Student: The target is a Suppressor of fused-like domain-containing protein from Bacillales: MNKFINFLENHLGEIECGWSKNEDDEELPFQVVKYGNGPFEGTVTYSTLGLSNFPFVSYMSEKEIHQELIFVADSSIGDINIPSLLQQVGLMIFQKNRALLRGDVIGPYGSLFNNSKLEALYSTMPVYFPDDFHSYSVNEDITIVMTWLIPITSKEALFVEENGWSSFEDKLEDLDPDLIDFNRESII

The starting design is an 87-residue minibinder: SREDRRQDRLYRLADKLSKSDSPIAKRVAKKMFEKFDQKKEVTEEDIDDVEDEVVEELEEEGIEDVEEDAEEAREYIEQFRREWRRD

This is the structural model for those sequences.
């Protein structure tokens, strides 16, 4: 029953707090939660919790998948608008009945954070986490996949649209920018 | 890691085939994405299963040139095997 929560906490640390309502005090069909750890020292992780209770359509396979969204932040910046951002992306998935896959770009939304050039989100696999974090088998029929959302610039978002995600990920590998630095420059 | 790079090569091949003009390539890609949607590590056994599923579907549809389509599918599947085995 709580085996999935134990799995998440074993990887990410104990849940410290959660958000089940938006700014208008409306209940959401999933929570956003904050964990004590991230994939690097000095980071924390946020995730959706309960989004995976619903199947959404993979536009590549046309099959239903179950996923939770992951966001990583420097532990020093506070929650700021991160819970609201994850709430909005999760609701978008509900509205479109469309899962997020590797290579998807969400936005641009304008500046995601104060004085930041990061304006959009890029969906990918949680490659900076241990390999066994990527998915969790609920049973023979249901596997939950973890989807990592990385903030990117509008130039990077346009590059993905024009050149494809694989070219963008080649540049990420070559240039190895600090993906957790909200003040990072565009690599494009 | 080496395994991450292998999975990346397989995923990129599936993405490429999904954009092909060939209906058979697209069918193979779709089945490969069924695996990627559920698993972090697509294995050689998964690739074999995809081949079997695609060929079975083609045979059940009873379309003309089913043997030619099945051979085309096997050629795409062999590309995945080469990428999986590359080292």
């Amino acid at each position: 029953m709580n085996k999935f929560i134990n799995f998440l906490e074993n990887h990410l640390g104990e849940i410290e707090c959660g958000w089940s309502k938006n700014e208008d005090d409306e209940e959401l069909p999933f929570q956003v939660v904050k964990y004590g750890n991230g994939p690097f020292e000095g980071t924390v992780t946020y995730s959706t919790l309960g989004l995976s209770n619903f199947p959404f359509v993979s536009y590549m396979s046309e099959k239903e998948i179950h996923q939770e969204l992951i966001f990583v932040a420097d532990s020093s910046i506070g929650d700021i608008n991160i819970p609201s951002l994850l709430q909005q992306v999760g609701l978008m998935i509900f509205q479109k009945n469309r899962a997020l896959l590797r290579g998807d770009v969400i936005g641009p939304y304008g500046s995601l954070f104060n004085n930041s050039k990061l304006e959009a989100l890029y969906s990918t696999m949680p490659v900076y986490f241990p390999d066994d974090f990527h998915s969790y088998s609920v049973n023979e029929d249901i596997t939950i996949v973890m989807t990592w959302l990385i903030p990117i610039t509008s130039k990077e978002a346009l590059f993905v649209e024009e050149n494809g995600w694989s070219s963008f990920e080649d540049k990420l590998e070559d240039l190895d920018p600090d993906l957790i630095d909200f003040n990072r420059e565009s690599i494009i | 890691s080496r395994e991450d790079r292998r999975q990346d090569r397989l995923y990129r091949l599936a993405d490429k085939l999904s954009k092909s003009d060939s209906p058979i390539a697209k069918r193979v890609a779709k089945k490969m994405f069924e695996k990627f949607d559920q698993k972090k590590e697509v294995t050689e056994e998964d690739i074999d299963d995809v081949e079997d599923e695609v060929v079975e579907e083609l045979e059940e549809e009873g379309i003309e040139d089913v043997e030619e389509d099945a051979e085309e599918a096997r050629e795409y599947i062999e590309q995945f095997r080469r990428e999986w085995r590359r080292d």

Where do they meet?

Tutor: The binder's first helix lies against target Arg102, Trp165 and Ser166, near the acidic Glu169 and Asp170. Its second helix covers the target stretch from Ser58 to Ile65, and the following loop reaches target Asp131. All structures and outcomes here are computed predictions, and none is confirmed by experiment.

Student: What happens with asparagine in place of Asp8 and methionine in place of Arg12 in the binder?

Tutor: Asp8 forms a salt bridge with target Arg102. Arg12 sits near that same positive charge, rests against target Trp165 and Ser166, hydrogen bonds to the latter's backbone and pairs with target Asp170. The modelled interface deteriorates sharply, leaving no reliable binding position. Losing both charge pairs may be responsible, but the replacements cannot be judged separately.

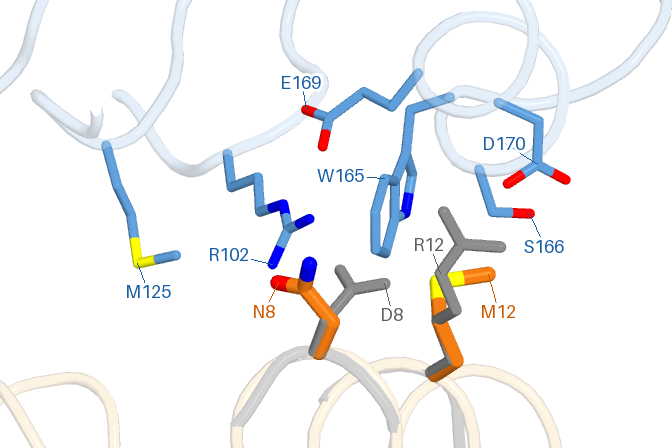
Methionine in place of Arg12 and asparagine in place of Asp8, overlaid on the earlier pose, with old side chains gray, new ones orange and target residues, including Arg102, Trp165 and Asp170, blue. These views use one predicted model apiece and draw its polar contacts as dashes; the description keeps to bonds found in a majority of the models.

Student: And phenylalanine in place of Arg12, tryptophan in place of Ser18 and glutamine in place of Lys30?

Tutor: Besides Arg12's contacts, Ser18 grazes target Met60, while Lys30 lies against target Ser61 and forms a salt bridge with target Glu62. This candidate is predicted to be severely damaging and cannot be placed with confidence. Two salt bridges become impossible and two bulky rings arrive, any of which could contribute.

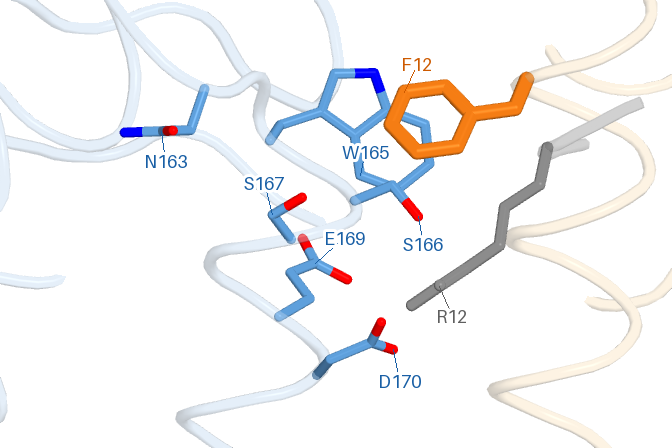
Phenylalanine in place of Arg12, with target Trp165, Ser166, Glu169 and Asp170.

Student: What about isoleucine in place of Phe33 and arginine in place of Lys40?

Tutor: Phe33 covers target Met60 and Ser61, and Lys40 touches target Asp131, bonding to its backbone. The modelled interface deteriorates. Arg40 keeps those contacts and adds a salt bridge to that aspartate, but Ile33 reaches only target Met60. Perhaps the ring's broad contact is worth more than the added charge pair.

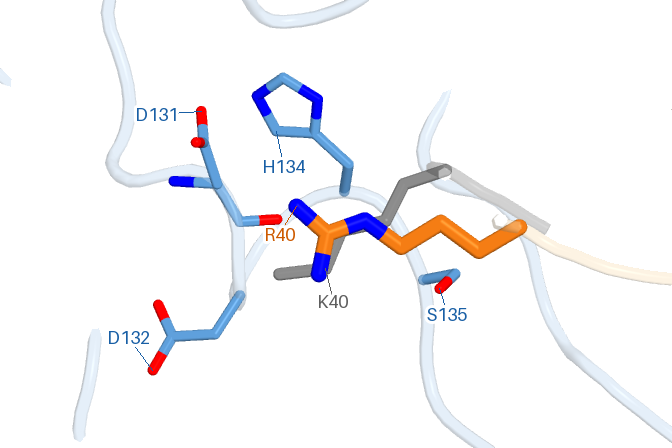
Arginine in place of Lys40, with target Asp131, Asp132 and His134.

Student: How about serine in place of Asp8 and glutamine in place of Lys40?

Tutor: These residues hold target Arg102 and Asp131, respectively, and replacing them is predicted to be deleterious. The binder shifts: Ser8 only skims target Trp165, Ser166 and Asp170, and Gln40 meets target Met125 and His134. Binder Tyr11 also leaves target Arg102. New links from binder Ser1 and Arg5 to target Glu173 and Asp174 apparently fail to compensate.

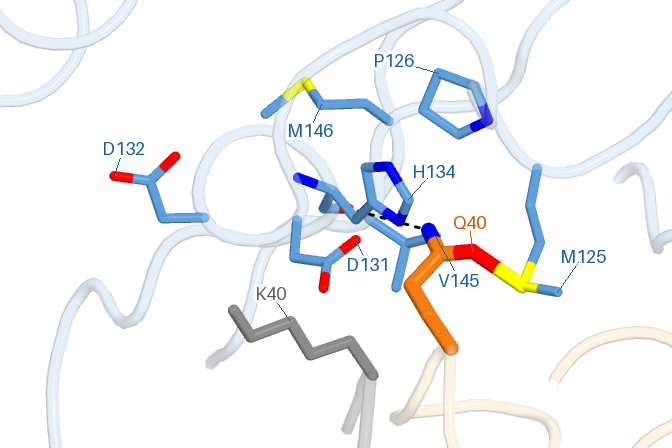
Glutamine in place of Lys40, with target Met125, Asp131 and His134.

Student: What does leucine in place of Arg12 do alone?

Tutor: Arg12 combines packing on target Trp165 with polar bonds to target Ser166 and Asp170. Without it, the modelled interface deteriorates greatly, and no dependable pose emerges. Leucine suits a helix and offers a nonpolar surface, so the likely deficit is arginine's long reach and charged, hydrogen-bonding tip.

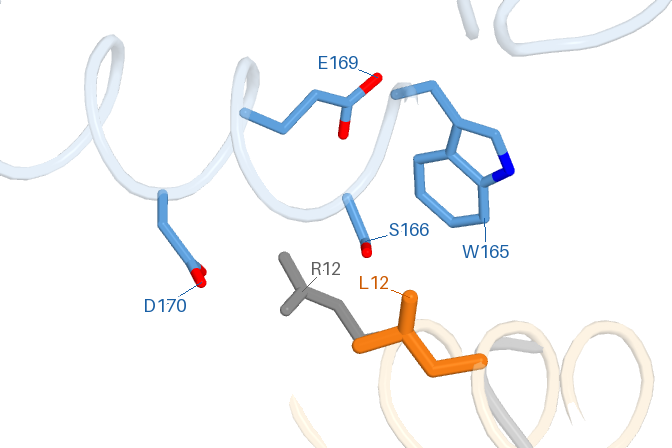
Leucine in place of Arg12, overlaid on the earlier pose beside target Trp165, Ser166 and Asp170.

Student: And tyrosine in place of Ser1 with arginine in place of Asp4?

Tutor: Ser1 has no lasting contact, while Asp4 sits near target Asp131, another negative charge. The modelled interface improves, making this the best design so far, and both replacements carry forward. Arg4 packs against that aspartate in a salt bridge, and Tyr1 bonds to it through its own backbone. Turning repulsion into attraction is a plausible explanation, though this pair alone cannot assign the credit.

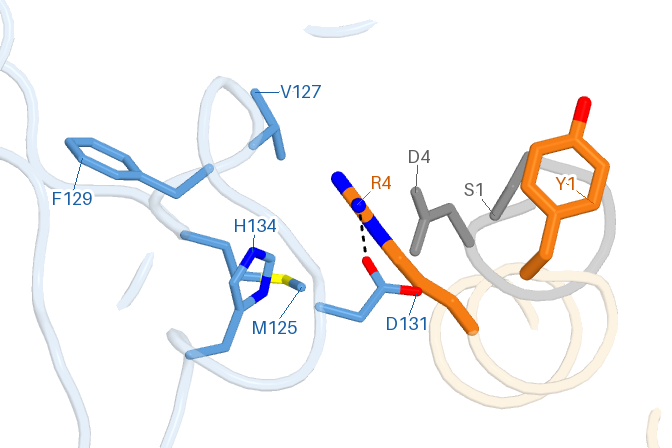
Arginine in place of Asp4 and tyrosine in place of Ser1, with target Phe129, Asp131 and His134.

Student: From there, what about arginine in place of Tyr1 and leucine in place of Lys19?

Tutor: Tyr1 has its backbone bond, and Lys19 brushes target Gly164 and Trp165. The combination is predicted to be neutral and is not kept. Arg1 forms a salt bridge with target Asp131 and binder Gln38 bonds to target Thr143, but binder Glu34 loses target Ser61 and binder Asp37 loses target Ser58. Such gains and losses may cancel.

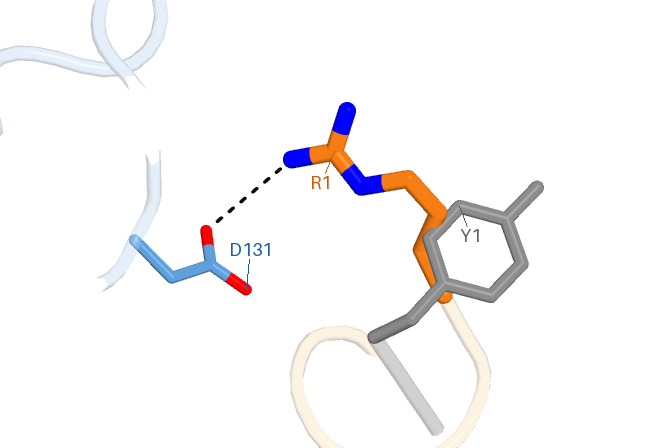
Arginine in place of Tyr1, with target Asp131.

Student: What follows from valine in place of Ser18?

Tutor: Ser18 makes only glancing contact with target Met60. The replacement is predicted to be highly deleterious. Val18 finds no steady partner, the binder moves, and both Tyr1 and Arg4 let go of target Asp131. A small polar residue may suit this position, but the local contacts do not explain the movement.

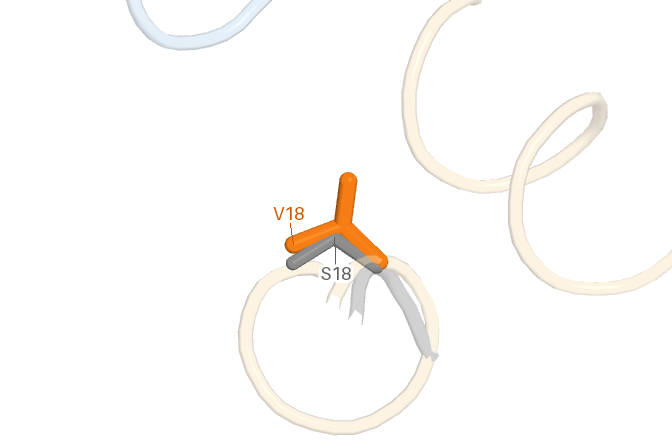
Valine in place of Ser18, with the old binder overlaid on the new pose.

Student: Consider glutamate in place of Arg12, isoleucine in place of Lys19 and leucine in place of Glu34.

Tutor: In the best design so far, Arg12 pairs with both target Glu169 and Asp170. Lys19 skims target Gly164 and Trp165, and Glu34 rests on target Ser61 and Lys63. The modelled interface deteriorates severely, with no trustworthy placement. Glutamate facing two acids is probably repelled, although the other replacements may contribute.

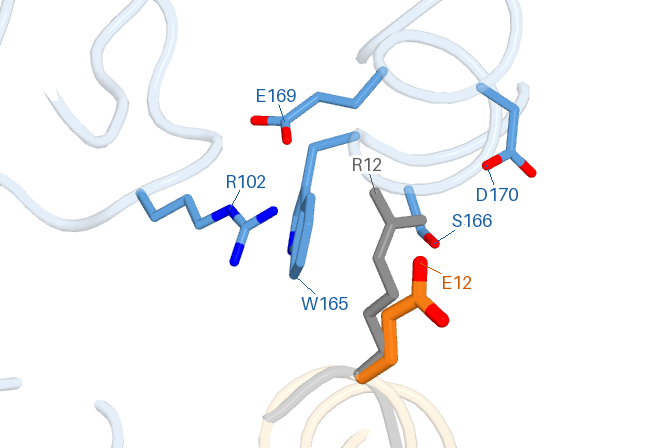
Glutamate in place of Arg12, overlaid on the earlier pose beside target Arg102, Glu169 and Asp170.

Student: What about methionine in place of Ser18, with threonine in place of both Lys30 and Glu34?

Tutor: Together the original residues touch target Met60 through Lys63, including Lys30's salt bridge to target Glu62. This candidate is predicted to be very damaging, and its position is uncertain. Threonine is short and poorly suited to helices, so the second helix may suffer, but replacing Ser18 could also account for the result.

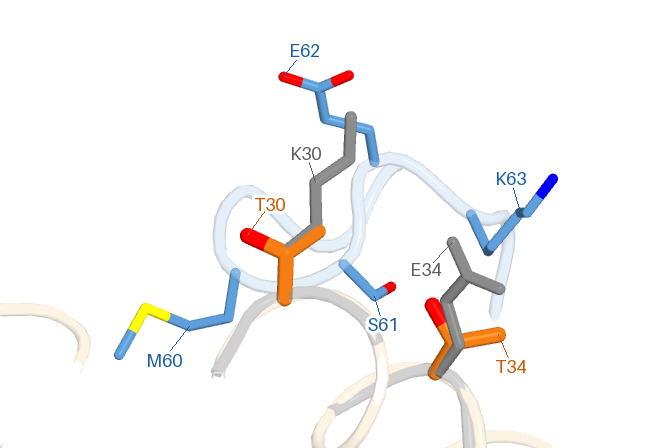
Threonine in place of Lys30 and Glu34, overlaid on the earlier pose beside target Ser61, Glu62 and Lys63.

Student: And lysine in place of Arg4, with tryptophan in place of both Tyr11 and Glu34?

Tutor: Arg4 pairs with target Asp131, Tyr11 lies against target Arg102 and Trp165, and Glu34 meets target Ser61 and Lys63. The modelled interface deteriorates greatly. In a shifted pose, Lys4 pairs with target Glu169 instead, Trp11 trades target Arg102 for Met60, and Trp34 spreads onto target Glu64 and Ile65. Binder Tyr1 loses its bond to target Asp131. The new contacts seem to come at the expense of a better alignment.

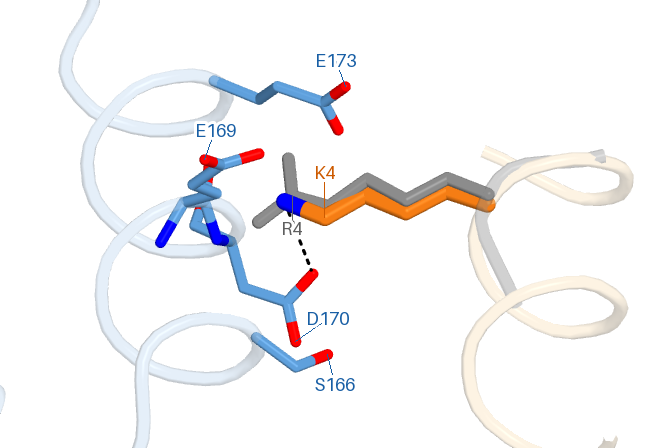
Lysine in place of Arg4, with the old binder overlaid on the new pose near target Glu169, Asp170 and Glu173.

Student: How does leucine in place of Tyr1 fare?

Tutor: Tyr1 bonds to target Asp131 only through the binder's backbone. The replacement is predicted to be beneficial, so Leu1 joins the best design so far. It hardly touches that aspartate, and the contacts do not explain the gain, though they suggest the backbone bond is dispensable.

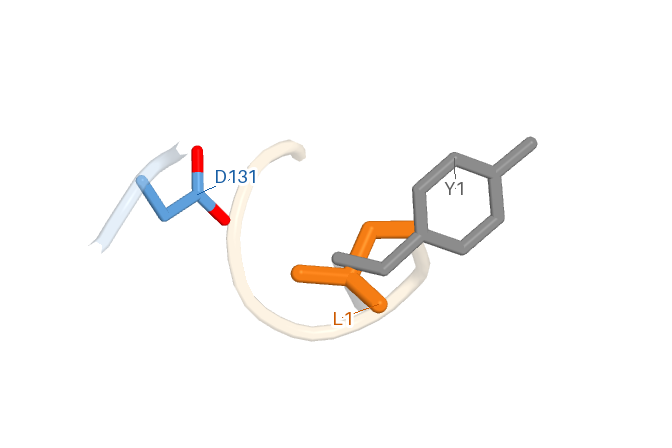
Leucine in place of Tyr1, with target Asp131.

Student: And leucine in place of Glu41?

Tutor: Glu41 sits in a binder loop without a regular target partner. This replacement is predicted to be deleterious and is set aside. Leu41 has no such partner either, so direct contacts offer no explanation.

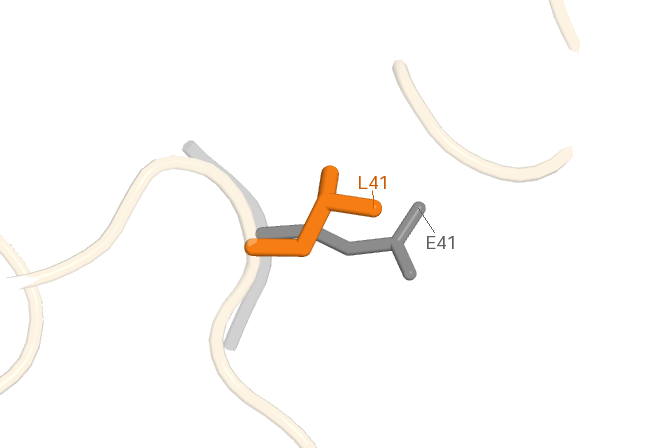
Leucine in place of Glu41 in the binder.

Student: What about lysine in place of Arg12 and proline in place of Val42?

Tutor: Arg12 engages target Trp165, Ser166, Glu169 and Asp170, while the loop residue Val42 makes no consistent contact. The modelled interface deteriorates drastically, leaving no credible pose. Lysine retains the charge but lacks arginine's flat, branched tip, which can bond to several partners at once. Proline might also distort the loop, so lysine cannot take all the blame.

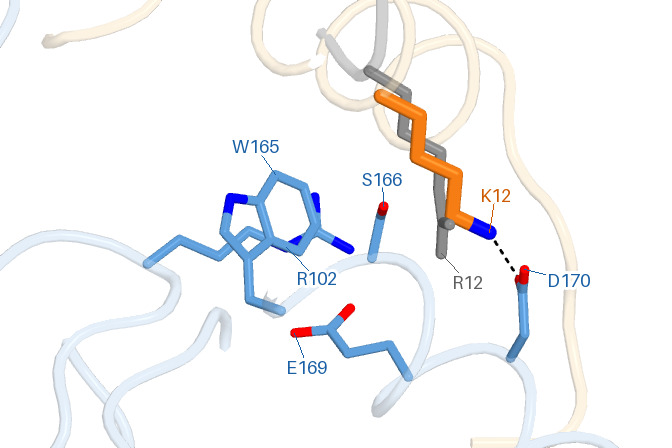
Lysine in place of Arg12, with target Trp165, Ser166, Glu169 and Asp170.

Student: What happens with tyrosine in place of Arg4?

Tutor: Arg4 lies against target Asp131 and forms a salt bridge with it. This single replacement is predicted to be damaging. Tyr4 merely grazes the aspartate, suggesting that a neutral ring cannot stand in for the charge pair.

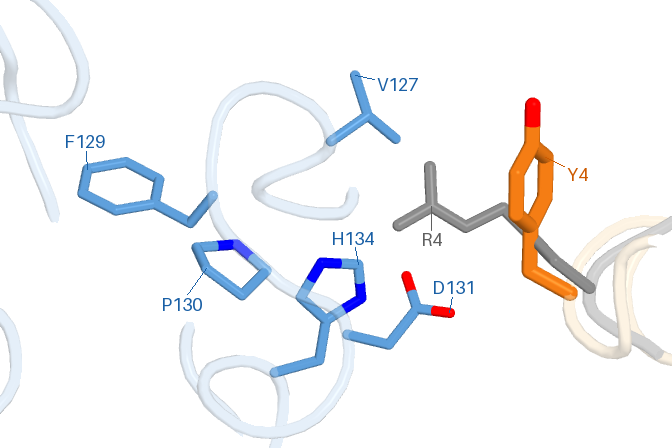
Tyrosine in place of Arg4, with target Phe129, Pro130 and Asp131.

Student: And serine in place of Leu1 with tyrosine in place of Trp84?

Tutor: Leu1 lightly touches target Asp131, and Trp84, in the binder's fourth helix, has no stable target contact. The pair is predicted to be tolerated, with no clear gain, so it is not carried forward. Ser1 hydrogen bonds to the aspartate, while Tyr84 gains no partner. Again, a bond from position 1 seems to matter little.

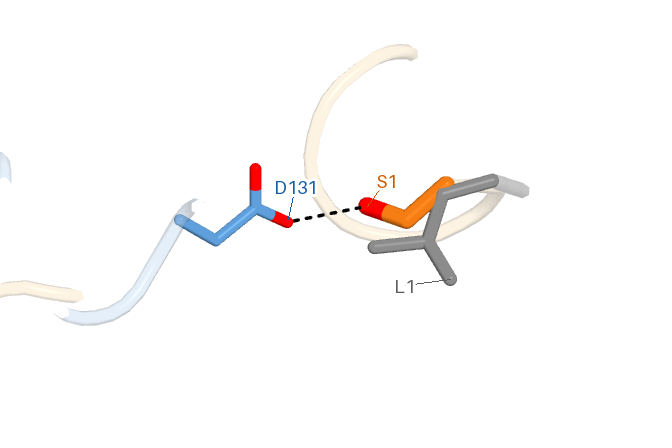
Serine in place of Leu1, with target Asp131.

Student: What about aspartate in place of Lys39, leucine in place of Glu41 and tyrosine in place of Trp84?

Tutor: None of the original residues contacts the target steadily. The combination is predicted to be advantageous, and all three enter the best design so far. Asp39 settles against target His134 and Ser135, hydrogen bonding to the serine, while Leu41 and Tyr84 remain without partners. A short hydrogen-bond acceptor plausibly suits this patch, but no candidate isolates Asp39.

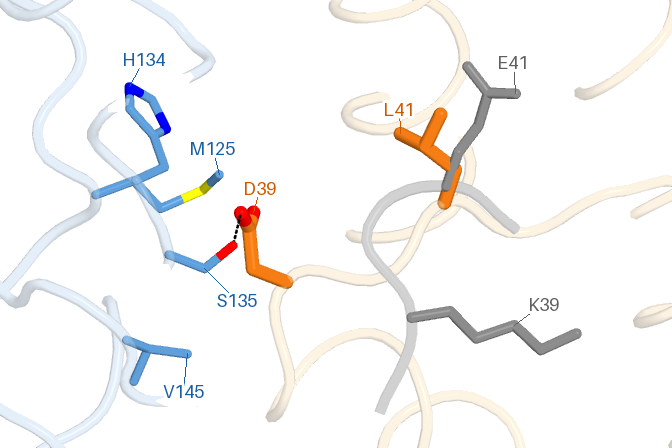
Aspartate in place of Lys39 and leucine in place of Glu41, with the old binder overlaid on the new pose near target His134 and Ser135.

Student: And threonine in place of Arg4 with glutamine in place of Glu34?

Tutor: Arg4 has its salt bridge to target Asp131, and Glu34 leans on target Lys63. The modelled interface deteriorates sharply. Thr4 hydrogen bonds to the same aspartate and Gln34 still meets the same lysine, but both are uncharged. Lost electrostatic attraction at either site or both is a likely cause.

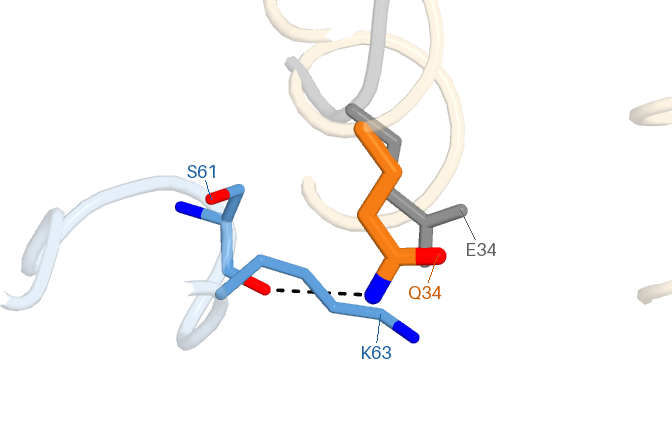
Glutamine in place of Glu34, with target Ser61 and Lys63.

Student: Which candidate ranks highest overall?

Tutor: The one carrying Leu1, Arg4, Asp39, Leu41 and Tyr84. Its modelled interface improves greatly over the start and is predicted with confidence. Its sequence is: LRERRRQDRLYRLADKLSKSDSPIAKRVAKKMFEKFDQDKLVTEEDIDDVEDEVVEELEEEGIEDVEEDAEEAREYIEQFRREYRRD

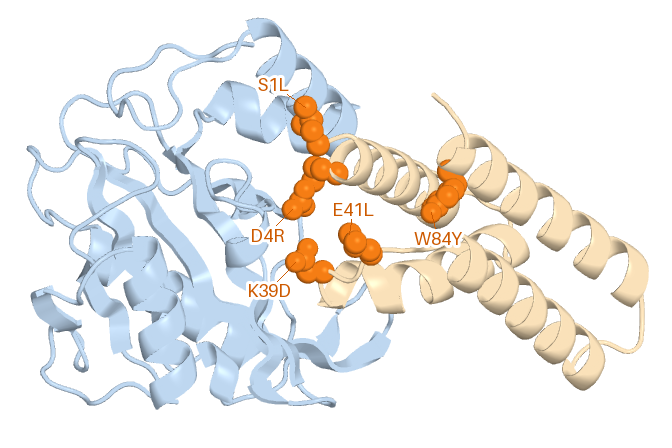
The whole final complex, with the target pale blue, the binder pale orange and side chains that differ from the start as orange spheres.

Student: So what does this target want from a binder?

Tutor: The predictions favor two arginines on the first helix: Arg4 facing target Asp131, and Arg12 lying on target Trp165 while bonding to target Ser166 and Asp170. Single replacements support both. Around them, binder Asp8 supplies an acid for target Arg102, Tyr11 lays a ring against target Arg102 and Trp165, and Asp15 hydrogen bonds to that tryptophan.

On the second helix, the favored design has a positive Lys30 for target Glu62, an aromatic Phe33 over target Met60 and Ser61, an acidic Glu34 beside target Lys63, and Asp37 bonding to target Ser58 and Ser61. In the loop, Asp39 extends the interface to target His134 and Ser135. Support beyond the arginines is less direct, since these positions change only in combinations, and Asp15 and Asp37 never change.

The predictions argue against replacing Arg12, removing the positive charge at position 4, neutralizing the other charge pairs or enlarging Ser18. They favor keeping complementary charges aligned across both helices over adding contacts that pull the binder into another position.